Mutating a helical minibinder against DNA polymerase III subunit chi

The target is DNA polymerase III subunit chi from Rhodocyclales.

Target sequence: MTEVNCYHDQPDRLTQAVRLAALAWERRKPITFFIPDPARAEAFDKALWANDPLSFIPHCHSNSAEADRTLIIITDNLDVVQQDELLVNLADEVPAGFARYQRLFEIVTRHDDDKATARERMAFYKDRGYPITYRKSN

Starting binder sequence: NNKKIIIKIYKKLLKIFKKILKIVRKIIKKLKKRGKKSDKKLLKIAKEIELSLIFRIRGTEFHIKYLENQ

Backbone model:
């Protein structure tokens, strides 16, 4: 059963998402970022390229020719992704197909809008009996 | 003007990476055409090098664009 990890009280979702990507890359673990909003996907893509001027985090979109050889995948559709280990939700809704993943990371900021939509997602997981662990950072 | 110098260096690196990628792709094509069992390990290594170069090129292109739009 998918384990839900909730990083709460974050200053913003993007910074925590980049930290998770950097950690997964360091450990050479496959990780999927679900980002159906094109503006958020672009912002995350840029942040990954810019993470360190001396190095960067290799990544691509699920529609890329390199997707089957790339550890860090950005997608708007989990059905086309082969990975099943680590999933990060950067949408406002529950990702369709999340249940095949071993672990799902949710990121909740201090902003009232983010808290309101996150509350609905966390209620969804809770009502269905998914195990939830709350984390501040890391 | 330090920005212009950095852009120039990145554009030089980009040319080098693209040249090496071309060579690596020729090696991959040759190994695939031979189809020898003994070449499977070498083909895997060449494909890993190809992938690394693809990401290097994309990262370098990003940094050039970023600096030009500052």
């Amino acid at each position: 059963m998918t384990e839900v990890n909730c990083y709460h009280d974050q200053p913003d979702r993007l910074t925590q998402a980049v930290r998770l990507a950097a950690l997964a890359w360091e450990r050479r673990k496959p990780i999927t970022f679900f980002i159906p909003d094109p503006a958020r996907a672009e912002a995350f893509d840029k942040a990954l390229w810019a993470n360190d001027p001396l190095s960067f985090i290799p990544h691509c979109h699920s529609n890329s020719a390199e997707a089957d050889r790339t550890l860090i995948i950005i997608t708007d559709n989990l059905d086309v992704v082969q990975q099943d280990e680590l999933l990060v939700n950067l949408a406002d809704e529950v990702p369709a197909g999340f249940a095949r993943y071993q672990r799902l990371f949710e990121i909740v900021t201090r902003h009232d809008d983010d808290k309101a939509t996150a509350r609905e997602r966390m209620a969804f997981y809770k009502d269905r009996g998914y195990p939830i662990t709350y984390r501040k950072s890391n | 003007n330090n920005k212009k110098i950095i852009i120039k260096i990145y554009k030089k690196l980009l040319k080098i990476f693209k040249k090496i990628l071309k060579i690596v792709r020729k090696i991959i094509k040759k190994l695939k055409k031979r189809g020898k069992k003994s070449d499977k390990k070498l083909l895997k290594i060449a494909k890993e090098i190809e992938l690394s170069l693809i990401f290097r090129i994309r990262g370098t292109e990003f940094h050039i664009k970023y600096l030009e739009n500052q």

All structures and outcomes here are computed predictions, with no measured affinities behind them.

The first mutant of the binder, F55L+R56T, ranks far lower than the starting design. In the binder's second helix, F55 lies against target P58, H59 and T70, while R56 only grazes target F56. Leucine may fit the phenylalanine's site poorly, but the mutant has no reliable bound model, and either mutation could be responsible.

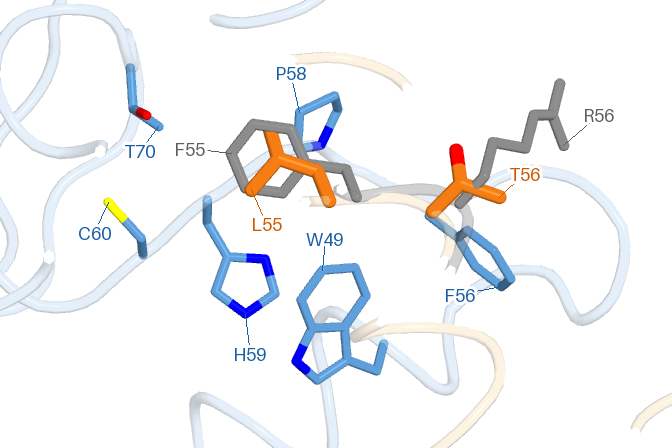
F55L+R56T near target W49, F56, P58, H59 and T70, with old side chains in gray, new ones in orange and target residues in blue. Throughout, dashed lines are the polar contacts of just the one model drawn; the text counts only contacts that most of the models share.

Y10A+E50D+R56N+F62L is predicted to destabilize the complex severely. Binder Y10, in the first helix, and R56 make only glancing contacts, whereas E50 forms a salt bridge with target R69 and F62 rests on target K46, W49 and A50. Losing that aromatic ring is one plausible cause, though no dependable pose is available to confirm it.

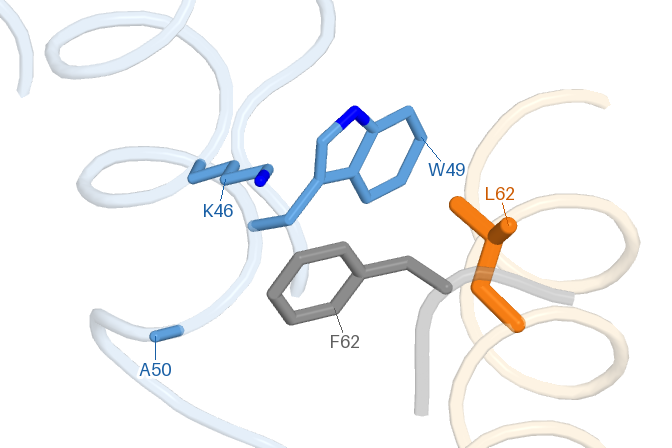
F62L beside target K46, W49 and A50.

With Y10R+K47R+E50I+F62Y, computed binding goes down sharply. Binder K47 has a backbone-mediated hydrogen bond to target R69, which arginine could in principle keep, but isoleucine cannot replace the salt bridge of E50. The missing charge is a suspect, although the placement of this mutant is too uncertain to separate the mutations.

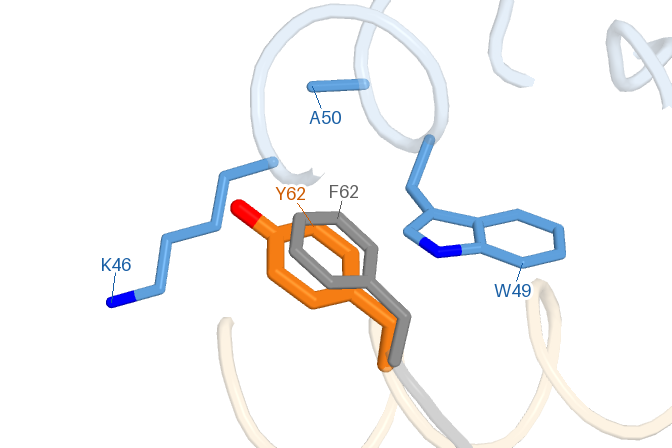
F62Y beside target K46, W49 and A50.

K47S+E50D+F55A+R56G ranks higher and becomes the parent. Binder S47 keeps the backbone hydrogen bond to target R69 and adds another hydrogen bond to it, while the shorter D50 preserves the salt bridge. A55 now nestles against target W49, F56 and P58, and G56 still just brushes target F56. Binder L51 also reaches target P58, although binder R25 comes close to the like charge of target R69. Smaller side chains may let the helix settle more snugly, but the credit belongs to the set.

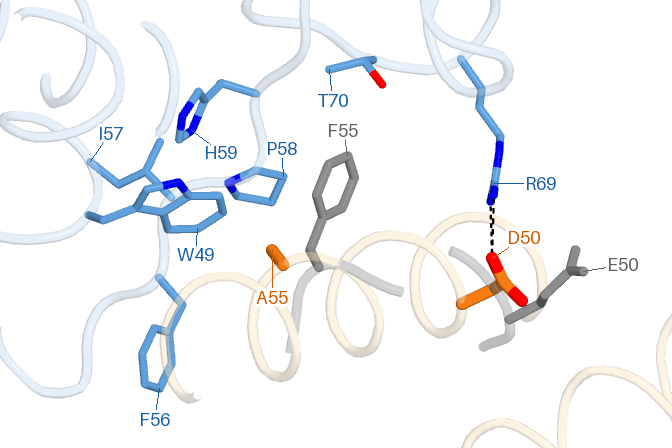
F55A and E50D with target W49, F56, P58, H59, R69 and T70.

F17I+R58E is predicted to be very damaging. In the parent, binder F17 reaches from the first helix to target F56, and R58 lies along target W49. The mutations remove an aromatic contact and reverse a charge on a surface that includes the acidic target residues D45 and E66. Either could explain why no convincing complex emerges.

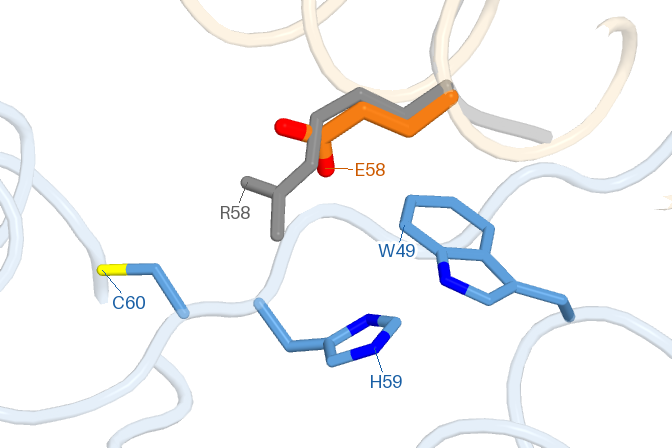
R58E, laid onto the earlier design's pose, near target W49, H59 and C60.

S47Y+L51F+A55F+F62Q ranks far below the parent and cannot be placed with confidence. Aromatic rings replace binder S47 at target R69, L51 at target P58, E66 and R69, and A55 at target W49, F56 and P58, while polar glutamine replaces F62. Crowding may contribute, but the starting design accommodates F55, so that ring is not excluded in every setting.

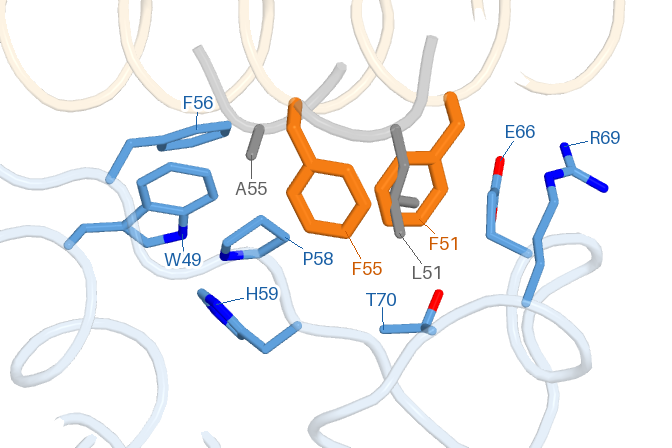
A55F and L51F among target W49, F56, P58, E66 and R69.

Y10S+L51P+T60A+H63F is predicted to diminish binding greatly. Proline at binder position 51 removes leucine's packing and tends to break a helix. Phenylalanine cannot reproduce the side-chain hydrogen bonding of histidine, and binder H63 bonds to the backbone of target W49. These seem likelier causes than the lightly engaged Y10 and T60, though there is no trustworthy pose to inspect.

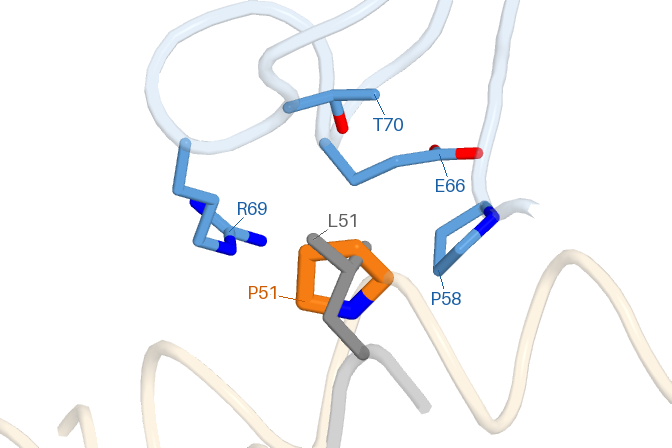
L51P near target P58, E66, R69 and T70.

S52R is predicted to stabilize the complex and is carried forward. Binder S52 has no persistent target contact, whereas the long arginine reaches target W25, and binder L13 gains contact with target F56. Arginine can lie favorably against an aromatic ring, which apparently outweighs the nearby positive charge of target R28.

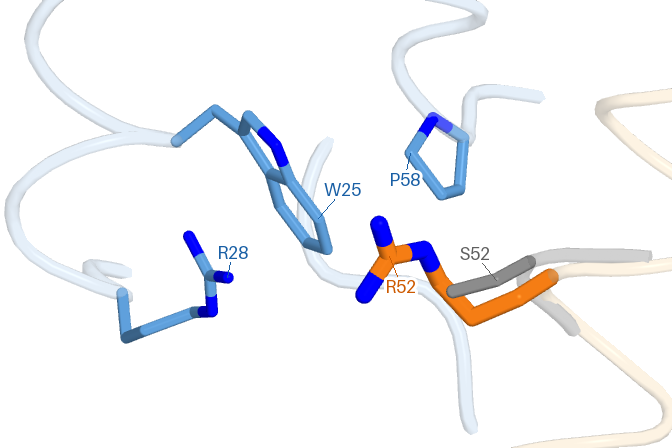
S52R with target W25, R28 and P58.

Computed binding falls steeply with A55G. The methyl group of binder A55 sits against target W49, F56 and P58, and without it no credible bound model is found. Glycine probably leaves a gap and loosens the helix, so there is a limit to how small this residue can be.

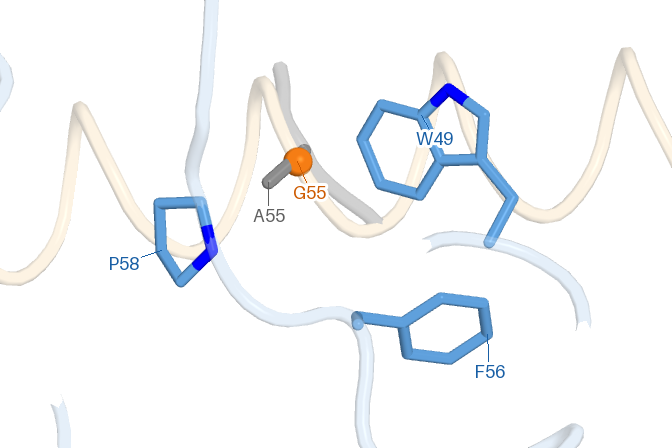
A55G beside target W49, F56 and P58.

D50Y ranks much lower. Binder D50 pairs its carboxylate with target R69, while tyrosine is neutral and far bulkier. The mutant's pose is unresolved, so lost charge, added size or both may be at work.

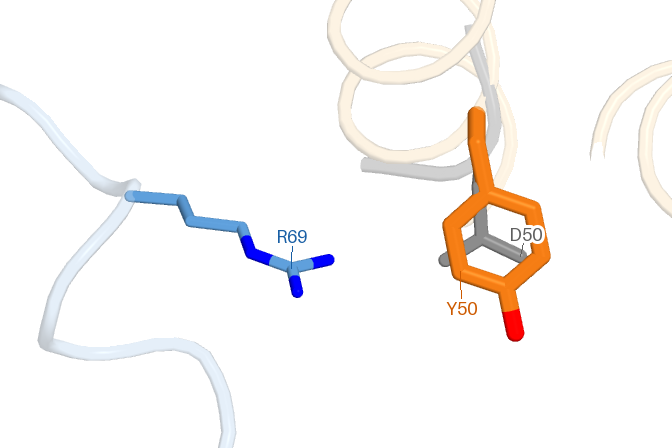
D50Y beside target R69.

Y10I+F62W is predicted to destabilize the complex strongly. In this parent, binder Y10 hydrogen-bonds to the backbone of target P53, which an isoleucine side chain cannot do. Tryptophan keeps position 62 aromatic but may be too large for target K46, W49 and A50. Lacking a firm pose, we cannot divide the effect between them.

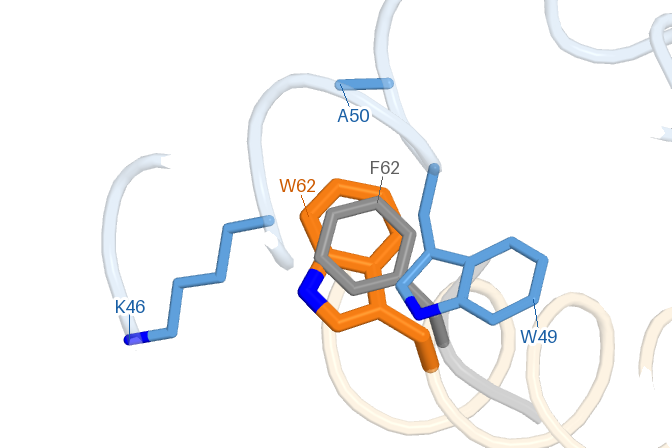
F62W beside target K46, W49 and A50.

For L51F+R52K, computed binding drops a long way and the binder's placement becomes uncertain. Phenylalanine puts a rigid ring where binder L51 fits among target P58, E66 and R69. Lysine keeps the charge of binder R52 but lacks its flat guanidinium group, and may lie less well on target W25. Even conservative-looking mutations can alter shape substantially.

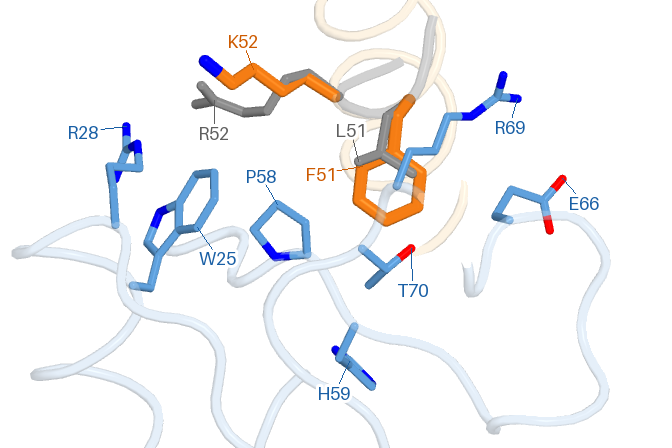
L51F+R52K with target W25, R28, P58, E66 and R69.

D50S is predicted to be highly damaging. Binder S50 still hydrogen-bonds to target R69, but the salt bridge is gone, as is the bond from binder Y10 to the backbone of target P53. Since small serine and large tyrosine both fare badly, while glutamate and aspartate both support a modelled complex, negative charge is probably what matters here.

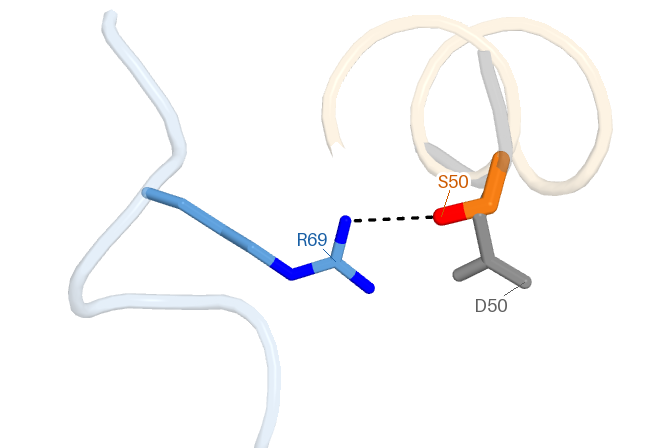
D50S beside target R69.

Y10L+G59I ranks far lower, with no reliable docking. Leucine gives up the hydrogen bond between binder Y10 and target P53. Binder G59 lies just within reach of target W49 and F56, where a branched isoleucine may not have room. Neither explanation is tested alone.

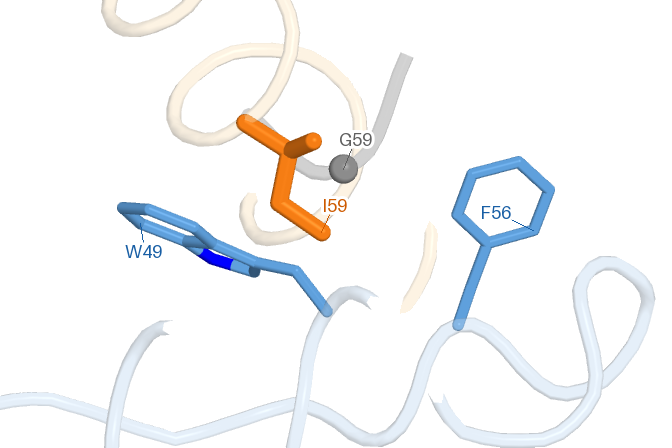
G59I beside target W49 and F56.

L51Y is predicted to diminish binding severely. Binder L51 fits against target P58, E66 and R69, and with tyrosine no convincing arrangement is found. This single mutation suggests that the site is poorly shaped for an aromatic ring, in keeping with the mutants that carry L51F.

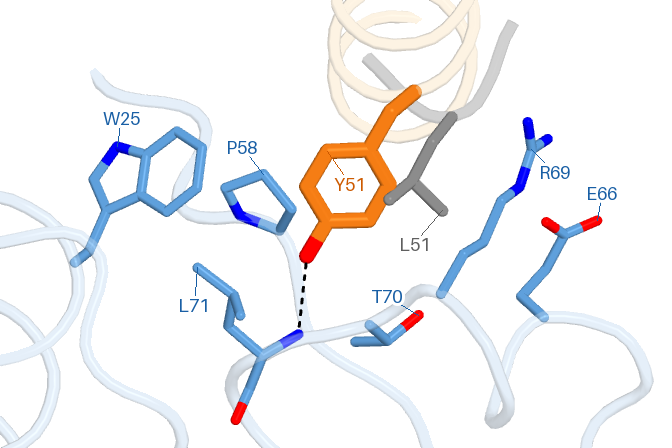
L51Y near target W25, P58, E66, R69 and T70.

T60S+E61K is predicted to be advantageous and becomes the parent. Binder S60 only skims target F56, as threonine does, and neither residue at 61 makes a lasting target contact. The differences appear elsewhere. Binder R58 trades its salt bridge with target E66 for one with target D45 and gains a hydrogen bond to the backbone of target H59. Binder Y10 now leans on target F56, while L13 leaves it. Perhaps removing the negative charge at 61 frees R58 to turn, but the local contacts do not explain the gain.

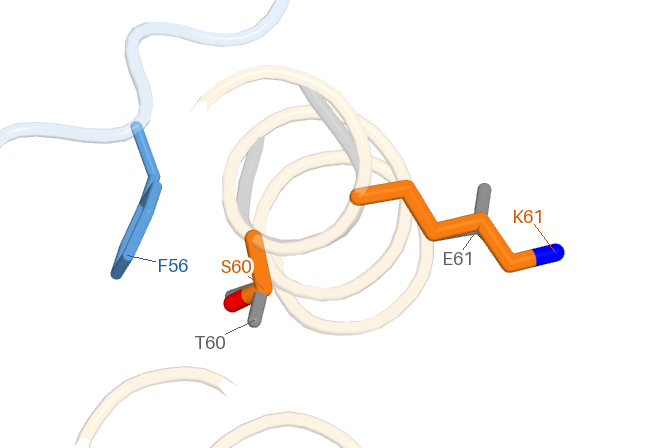
T60S+E61K near target F56.

With D50W+F62Y, computed binding goes down sharply. Binder W50 lies against target E66 and R69 but forms no salt bridge. Binder S47 loses its hydrogen bonds to target R69, and binder I54 loses contact with target E66. Y62 keeps the contacts of phenylalanine, so the disruption around R69 is the likelier cause, although an effect of Y62 cannot be excluded.

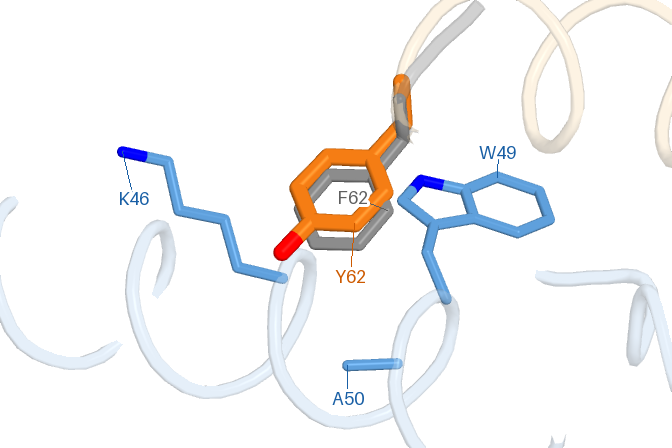
F62Y beside target K46, W49 and A50.

The best design overall is the parent carrying K47S+E50D+S52R+F55A+R56G+T60S+E61K. It ranks far higher than the starting design, and its interface is predicted with confidence.

Final binder sequence: NNKKIIIKIYKKLLKIFKKILKIVRKIIKKLKKRGKKSDKKLLKIASEIDLRLIAGIRGSKFHIKYLENQ

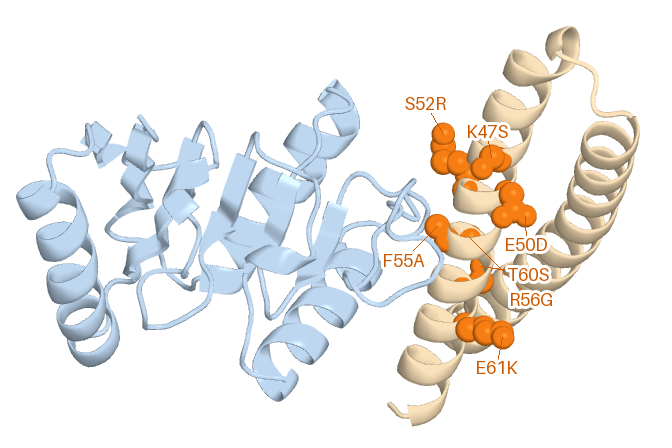
The final complex, with the target in pale blue, the binder in pale orange and side chains that differ from the start as orange spheres.

For this target, the predictions favor a binder whose second helix carries most of the interface. Single mutations give the clearest guidance: an acidic residue at binder position 50 for target R69, leucine at 51 against target P58, E66 and R69, arginine at 52 on target W25, and alanine rather than glycine at 55 against target W49 and P58.

Other preferences rest on modelled contacts and combined mutations, and are less certain. The models favor binder S47 hydrogen-bonding to target R69, I54 against target E66, and R58 on target W49 with a salt bridge to target D45. They also keep binder F62 on target K46, W49 and A50, and H63 bonded to the backbone of target W49. From the first helix, the aromatic Y10 and F17 cover target F56, with Y10 also bonding to the backbone of target P53.

The predictions argue most directly against a neutral residue at binder position 50, an aromatic ring at 51 and glycine at 55. More tentatively, they discourage proline at 51, charge reversal at 58, bulk at 59, and replacing Y10 or F62.